# Design review of a nanobody against an Actinoplanes ankyrin repeat protein

The nanobody covered a surface of helices and adjoining loops on an ankyrin repeat domain-containing protein from Actinoplanes. The helices mixed acidic and polar side chains with hydrophobic patches, and the loops presented aliphatic residues and a tryptophan. All structures and effects on binding described here came from computation, not experiment.

Target sequence: MGDAYLAHHAVEMGDLESLREEIANGADIEAVLGNISLLQHALDVEISGIHGGHGMHVDLTALVLAAGADPFRKTGWNEISAVEMAEEGGHWLAVALFRAWGHRDS

Starting nanobody: QVQLVESGGSLVQPGGSLRLSCAASGRTESIFGMGWFRQAPGKEREFVAAIGRSGIITNYADSAKGRFTLSRDNTKNTVYLQMNSLKPDDTAVYYCAAHEFGPSGEIIDFPNYWGQGTQVTVSS

In silico complex, binder last:
């Protein structure tokens, strides 16, 4: 059985294999932990990495999005969507991904 | 291990401003969030504000919204709490807190690390 806590832990550690396993085991993709969604958590990690000089990576975000997370859902501490968070953080690759995802649905 | 050191607590007049600082040292790369709690005499410790690793996601207690601003400088592993329009009710020991994502822990409920606290006194 997939576990929302274990999915969030995998995101925090940048562990794509564990994240993929928890998703495959049915982790609730929209479950929040500490009022932070899994998609917001992925962006927080990736944006922190960009600002810390570790490069721009989108793999955590892409996996969570592909699993069905809603990038326009406003949740969490300051009611910010994943799209807004990516824009504010300068994560232009995630922004491009979200725009492509949105066109797919329109 | 992570150590948290607060500074900036002082005596101020009502309506005044004060900036608290909390510097984190040690294995800080695993810290998800940092924040501030406070405890007034005779009251329970209460949440004030928290900020995520990227500095973008923030949470403020109702008593802090609109008056307090939390910010983060990752080059110094330091968070700042800018407190404006201070009231006597803000008098408390302010504690810096930090959270690693854990099995049952969230920064609001179960911070992993605490500073020793800094006294803020707002007196008329």
């Amino acid at each position: 059985m997939g576990d929302a806590y274990l999915a969030h832990h995998a995101v925090e550690m940048g562990d794509l294999e564990s994240l993929r396993e928890e998703i495959a085991n049915g982790a609730d993709i929209e479950a929040v932990l500490g009022n932070i969604s899994l998609l917001q958590h992925a962006l927080d990690v990736e944006i922190s990495g960009i600002h810390g000089g570790h490069g721009m990576h989108v793999d955590l975000t892409a996996l969570v999005l592909a699993a069905g997370a809603d990038p326009f859902r406003k949740t969490g501490w300051n009611e910010i969507s994943a799209v807004e968070m990516a824009e504010e953080g300068g994560h232009w690759l995630a922004v491009a991904l979200f725009r492509a995802w949105g066109h797919r649905d329109s | 291990q992570v150590q948290l050191v607060e500074s900036g607590g002082s005596l101020v007049q009502p309506g005044g401003s004060l900036r608290l600082s909390c510097a984190a040292s040690g294995r800080t790369e695993s810290i998800f969030g940092m924040g501030w709690f406070r405890q007034a005499p005779g009251k329970e410790r209460e949440f004030v504000a928290a900020i995520g690793r990227s500095g973008i996601i923030t949470n403020y207690a109702d008593s802090a919204k609109g008056r307090f601003t939390l910010s983060r400088d990752n080059t110094k592993n330091t968070v700042y709490l800018q407190m404006n329009s201070l009231k006597p009710d803000d008098t408390a020991v302010y504690y810096c807190a930090a959270h690693e994502f854990g099995p049952s822990g969230e920064i609001i409920d179960f911070p992993n690390y605490w500073g020793q606290g800094t006294q803020v006194t707002v007196s008329s």

Residues are numbered sequentially along each chain, not by an antibody scheme. At the start, the binder's CDR2 supplied most of the interface, reaching target Glu12, Asp44, Ile47, Trp77 and Met85, among others. Phe32 of CDR1 lay against target Glu12 and Ile36, while in CDR3, Phe101 met target Leu33 and His41, and Pro103 met target Tyr5. Each variant was made from, and compared with, the working design, meaning the best nanobody up to that point.

1. Gly52Arg and Ser54His changed CDR2, where Gly52 had grazed target Asp44 and Trp77, and Ser54 had hydrogen-bonded to Asp44 and touched Ile47. The pair was predicted to impair binding severely. The nanobody shifted, with Arg52 bonding to the backbone of target Gly34 and the His54 backbone to target Ser48. Losing the serine's bonds to Asp44 was a plausible cause, though neither change was tested alone.

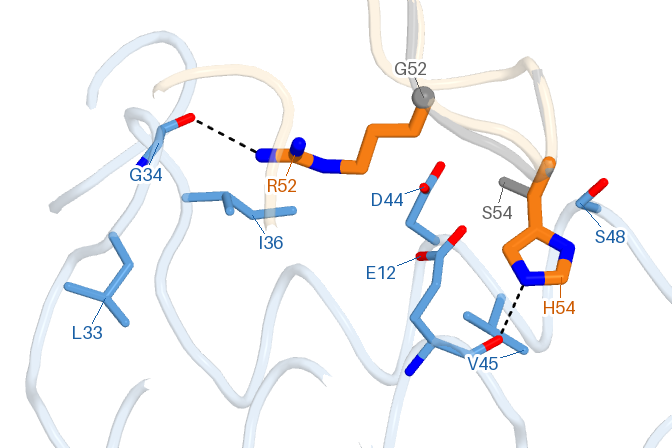
Gly52Arg and Ser54His near target Gly34, Asp44 and Ser48, with the old binder laid onto the new pose (old side chains gray, new ones orange, target residues blue). These views use one predicted model apiece and draw its polar contacts as dashes; the discussion ignores those that don't recur across predictions.

2. Ile57Phe enlarged a CDR2 side chain that had rested against target Ile36, Asp44 and Met85. This change was predicted to impair binding. The ring kept Ile36 and Met85 and reached Gln40 and Ile80, but gave up Asp44, a loss the added contacts may not have repaid.

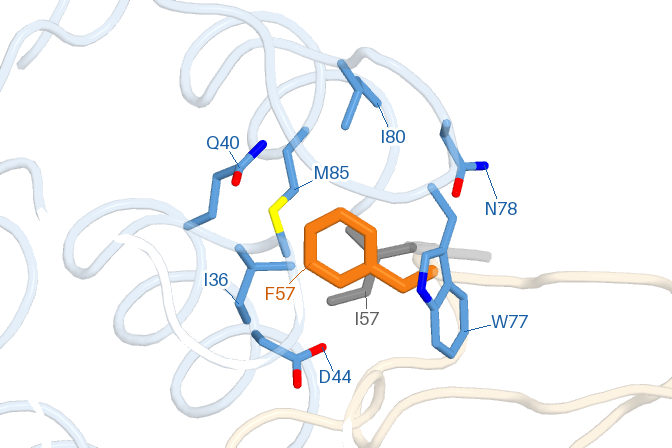
Ile57Phe among target Ile36, Gln40, Asp44, Ile80 and Met85.

3. Gly52Ile was combined with Ile57Phe, replacing the glycine near target Asp44 and Trp77 and the isoleucine against Ile36, Asp44 and Met85. Together they were predicted to improve binding, and both entered the working design. Ile52 contacted target Ile36, Asp44 and Trp77, while Phe57 spanned Ile36, Gln40, Trp77, Asn78, Ile80 and Met85. Only Gly52Ile separated this variant from the previous one, so it made the difference when Phe57 was present, probably by filling space beside the ring and covering Asp44.

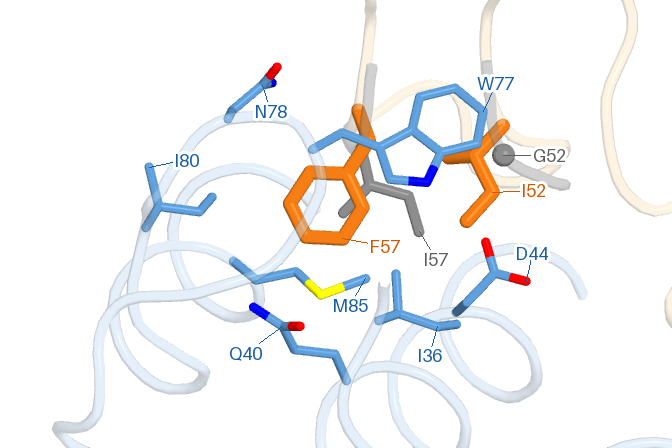
Gly52Ile and Ile57Phe with target Ile36, Asp44, Trp77 and Met85.

4. Pro103Phe replaced the CDR3 proline that had leaned on target Tyr5. The prediction was impaired binding. Phe103 found no lasting partner, and framework Asn74 lost its hold on target His51. The larger ring apparently could not use the site the proline had occupied.

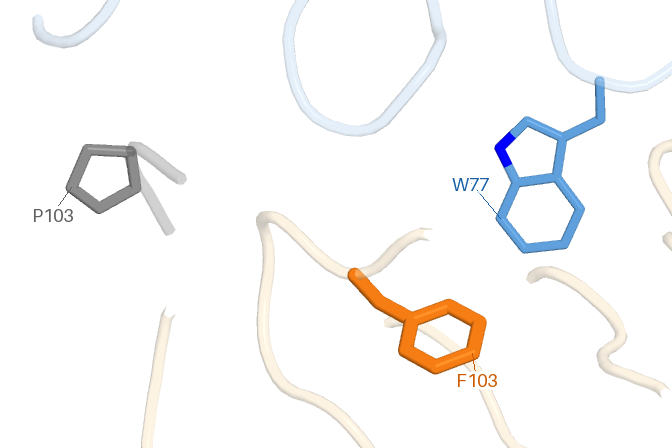
Pro103Phe with target Trp77, the old binder superimposed on the new pose.

5. Ile51Val shortened a CDR2 residue that had only brushed target Trp77. The trim was predicted to impair binding. Val51 remained just as marginal, while binder Asn74 lost contact with target His51. The local contacts did not explain the result; Ile51 may have supported the loop from within.

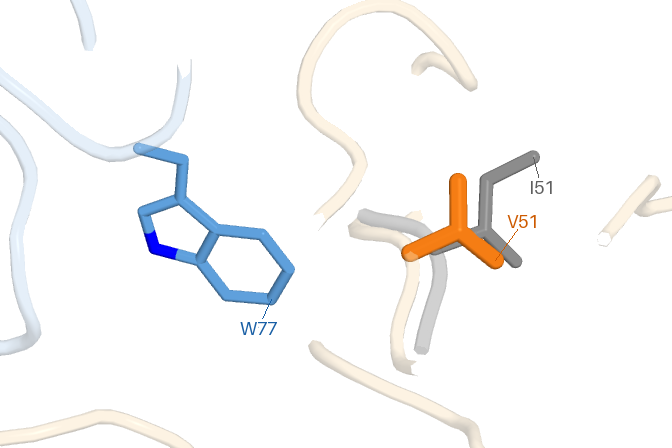
Ile51Val beside target Trp77.

6. Ile51Trp put a much larger side chain at the same position on the fringe of target Trp77. It was predicted to impair binding greatly, and the nanobody could not be placed reliably. Together with the valine result, this suggested a structural site sized for isoleucine.

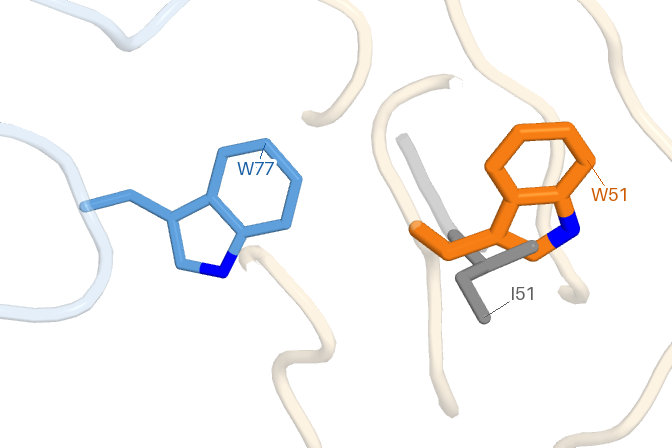
Ile51Trp beside target Trp77.

7. Arg53Ser removed a CDR2 arginine that had formed salt bridges with target Glu12 and Asp44 and touched Ser48. The change was predicted to improve binding and was carried forward. Ser53 hydrogen-bonded to target Ser48, binder Phe32 gained target Gly34 and His41, and Phe57 gained target Gly76. Exposed salt bridges often repay little of the cost of desolvating and ordering a long side chain, and the serine may have let its neighbors settle closer.

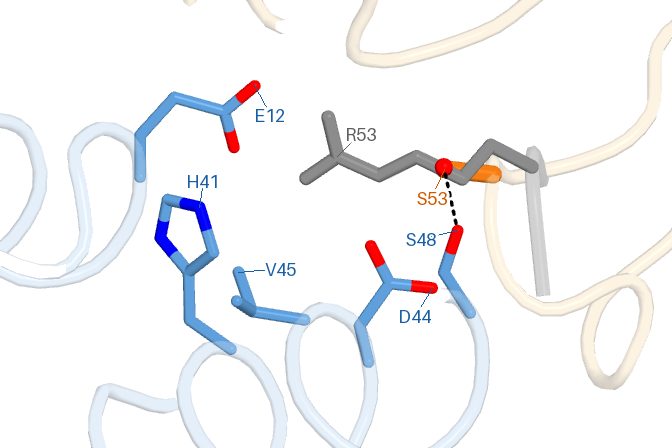
Arg53Ser with target Glu12, Asp44 and Ser48.

8. Phe32Lys put a charge in CDR1 where the ring had covered target Gly34, Ile36 and His41. A large impairment of binding was predicted. Lys32 formed a salt bridge with target Glu12, but the nanobody moved, parting Ile52 from target Ile36 and breaking the bond from Ser53 to target Ser48. The charge pair seemed a poor substitute for aromatic packing.

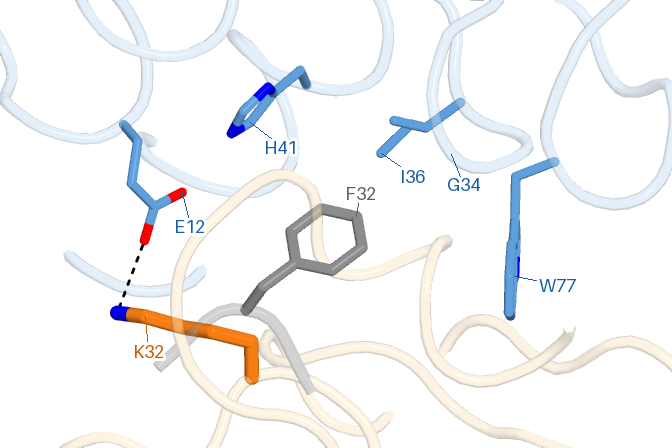
Phe32Lys with target Glu12, Gly34, Ile36 and His41.

9. Pro103Ile and Glu106Phe altered CDR3, where the proline had lightly touched target Tyr5 and the glutamate had skirted Gly34 and Asn35. These changes were predicted to impair binding sharply. No dependable arrangement of the complex emerged, so contacts could not explain the loss or assign it to either change.

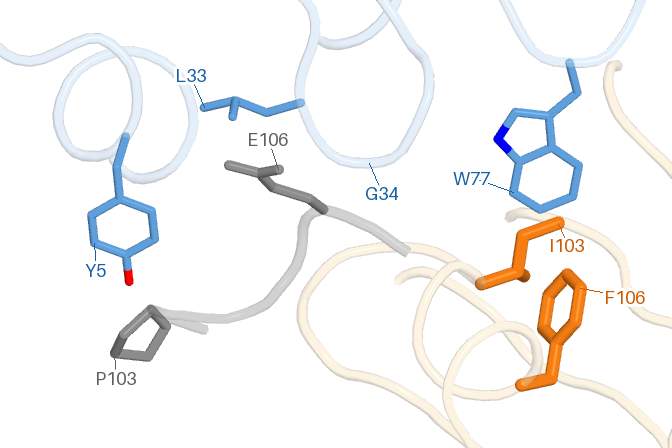
Pro103Ile and Glu106Phe near target Tyr5, Leu33 and Gly34, with the variant laid onto the earlier design's pose.

10. Ser30Tyr, Phe57Met and Glu106Tyr involved all three CDRs. Ser30 had been marginal to target Glu12 and Glu106 to Gly34 and Asn35, whereas Phe57 had filled the patch between target Ile36, Trp77 and Met85. The combination was predicted to impair binding. Tyr30 reached target Met13 and Tyr106 reached Tyr5, Leu33 and Gly34, but Met57 lacked the contacts with Gly76 and Met85, and binder Phe32 left its site for target Glu12. Gains at the rim probably failed to offset central losses.

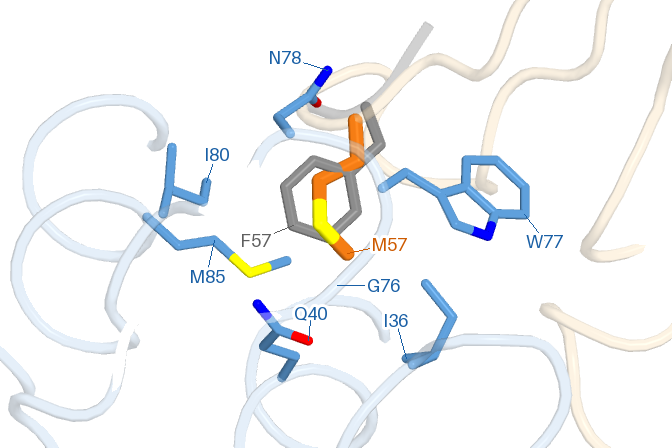
Phe57Met among target Ile36, Gly76, Trp77 and Met85.

11. Ile52Lys replaced the isoleucine lying against target Ile36, Asp44 and Trp77. Predicted binding was essentially unchanged, and the working design kept isoleucine. Lys52 still met Ile36 and Trp77 and hydrogen-bonded to the backbone of target Gly34. Its hydrocarbon stem presumably stood in for much of the isoleucine's packing.

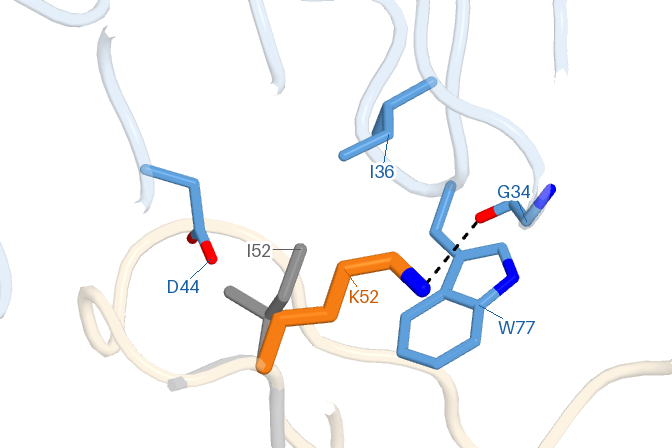
Ile52Lys with target Gly34, Ile36, Asp44 and Trp77.

12. Phe57Leu removed the ring that had stretched from target Ile36 and Gln40 to Met85 and the Trp77 loop. Leucine was predicted to impair binding. It retained Ile36, Gln40 and Met85 but lost Gly76, Trp77, Asn78 and Ile80. With Ile52 in place, this position appeared to need the ring's reach to engage that loop and Met85 together.

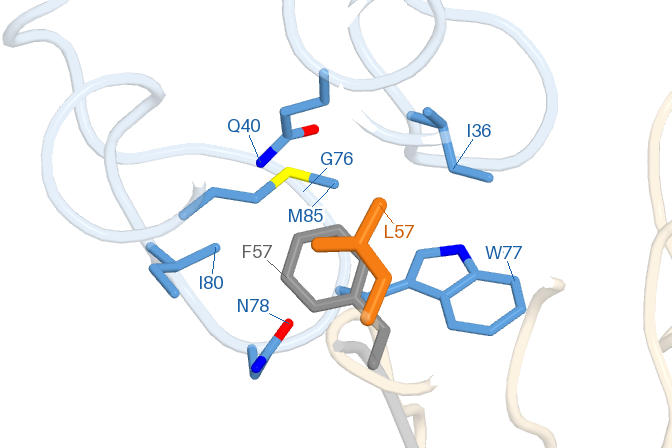
Phe57Leu among target Ile36, Gln40, Trp77, Ile80 and Met85.

13. Ala50Arg in CDR2 came with Gly102Tyr and Glu106Leu in CDR3. The old residues had made glancing contact with target Trp77, Tyr5, and Gly34 and Asn35, respectively. This set was predicted to impair binding heavily. Arg50 lay against Trp77, Tyr102 had no stable partner and Leu106 only grazed Tyr5, while binder Phe32 lost target Gly34 and Ile56 lost target Ile47. Added bulk may have disturbed the fit, but no single change could be blamed.

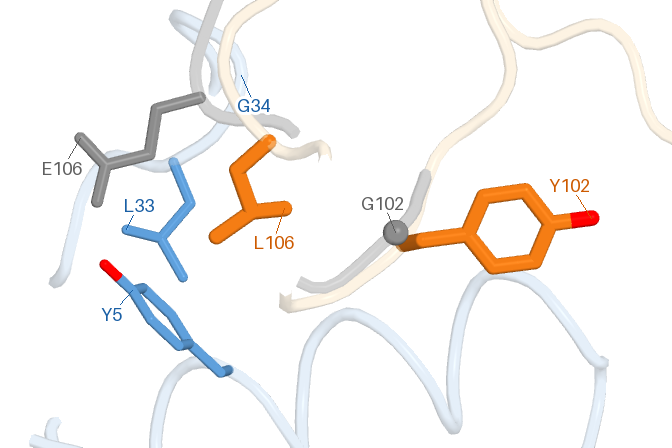
Gly102Tyr and Glu106Leu near target Tyr5, Leu33 and Gly34.

14. Glu29Ser and Gly33Ala in CDR1 accompanied Gly105Ala in CDR3. Glu29 had brushed target Glu12, Gly33 had lacked a consistent contact, and Gly105 had shared a backbone hydrogen bond with target Gly34. The three were predicted to improve binding and joined the working design. Ala33 met target Trp77, Ser29 stayed near Glu12, and Ala105 lost the hydrogen bond. New packing, less repulsion between acidic residues or stiffer loops could each have contributed.

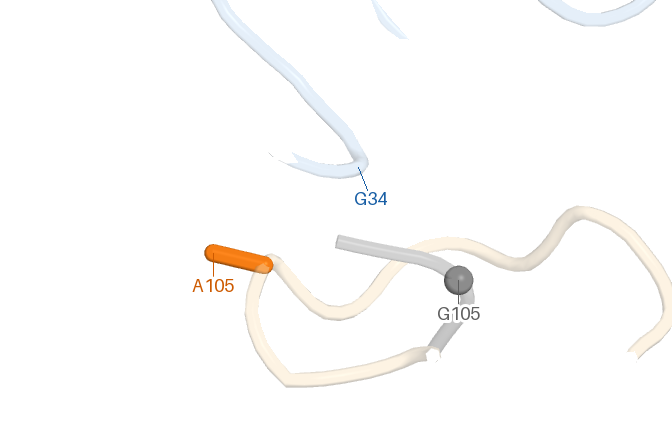
Gly105Ala beside target Gly34, the old binder superimposed on the new pose.

15. Ile56Val and Ser104Asp changed a CDR2 residue lying on target Ile47, Met85, Glu88 and Gly89 and a CDR3 residue just reaching target Gly34. They were predicted to leave binding about level and were not adopted. Val56 kept Ile47 and Met85, and Asp104 made no persistent contact. The contacts with Glu88 and Gly89 therefore seemed dispensable, unless the two changes offset each other.

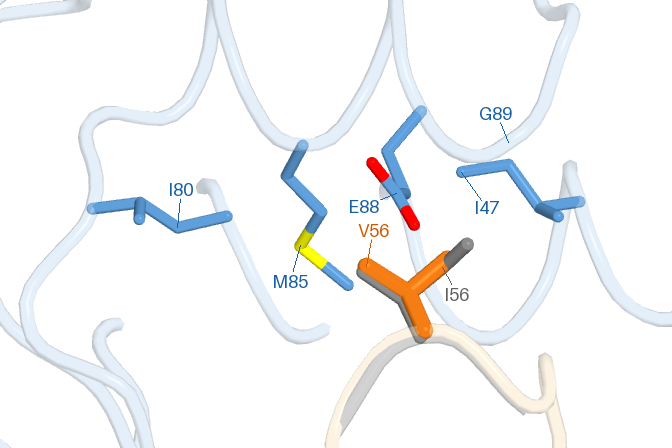
Ile56Val with target Ile47, Met85, Glu88 and Gly89.

16. Phe32Tyr, Ser54Asn and Thr58Tyr were made together. Phe32 had covered target Gly34 and Ile36, Ser54 had hydrogen-bonded to Asp44 and His51, and Thr58 in CDR2 had skimmed Trp77 and Asn78. They were predicted to impair binding drastically, leaving no trustworthy model of the contacts. As in the first variant, a larger residue at position 54 may have disrupted the bonds to target Asp44, though the other changes could also have been responsible.

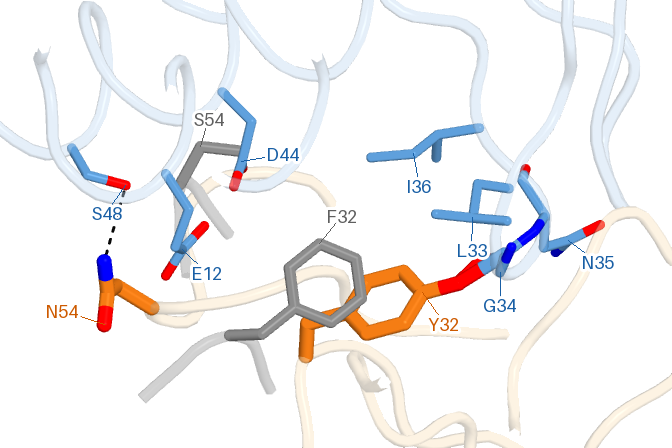
Phe32Tyr and Ser54Asn near target Gly34, Ile36, Asp44 and Ser48.

17. His99Thr, Gly102Thr and Pro103Met all fell in CDR3. His99 had had no regular partner, Gly102 had grazed target Tyr5, and Pro103 had rested on it. Little difference in binding was predicted, and the working design stood. Thr99 remained out of contact, Thr102 stayed marginal and Met103 preserved the packing against Tyr5, suggesting that this contact mattered more than proline itself.

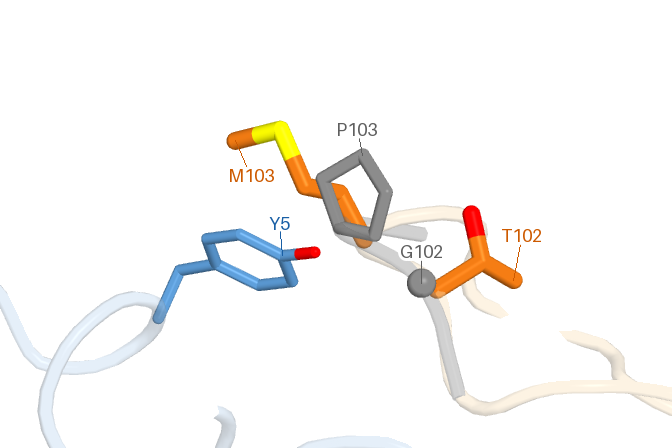
Gly102Thr and Pro103Met beside target Tyr5.

The best design overall was variant 14, which carried Glu29Ser, Gly33Ala, Gly52Ile, Arg53Ser, Ile57Phe and Gly105Ala. Together these changes were predicted to improve binding greatly over the start, and the interface was modelled with confidence.

Final nanobody: QVQLVESGGSLVQPGGSLRLSCAASGRTSSIFAMGWFRQAPGKEREFVAAIISSGIFTNYADSAKGRFTLSRDNTKNTVYLQMNSLKPDDTAVYYCAAHEFGPSAEIIDFPNYWGQGTQVTVSS

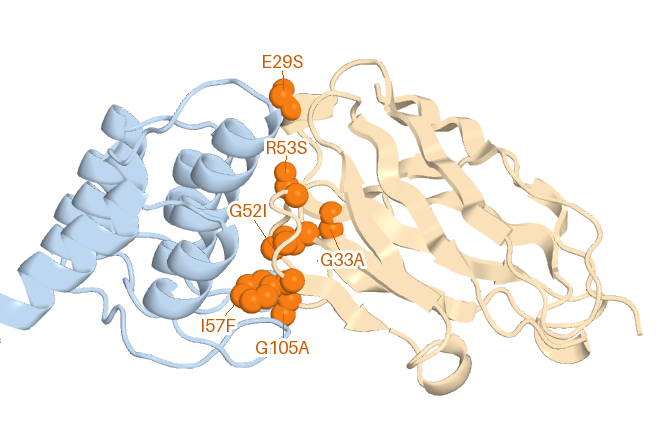
The whole final complex, with the target pale blue, the binder pale orange and the side chains that differ from the start as orange spheres.

The predictions favored an interface led by CDR2, with a hydrophobic center over target Ile36 and Trp77. That called for a side chain with substantial hydrocarbon at binder position 52, isoleucine or about equally lysine, next to phenylalanine at 57. The ring was preferred to leucine alongside Ile52, but was a liability alongside glycine. Small polar residues suited the neighboring helix, with Ser53 bonding to target Ser48 and Ser54 to Asp44 and His51. A branched aliphatic residue at 56 covered target Ile47 and Met85.

Around that center, the favored design held Phe32 against target Gly34 and Ile36, and Ala33, Ala50 and Ile108 against Trp77. Proline at 103, or methionine in the one combination tried, covered target Tyr5. Phe101 lay across target Tyr5, His8, Glu12, Leu33 and His41, and framework Asn74 met Ser48 and His51, though neither binder residue was varied.

The predictions argued against resizing Ile51, placing phenylalanine at 103, or pursuing salt bridges to target Glu12 from positions 32 and 53. Replacing Ser54 and putting large hydrophobic residues at 106 were also disfavored, although both were tested only in combinations. On this acidic target, the models favored close packing and hydrogen bonds from short side chains over added positive charge.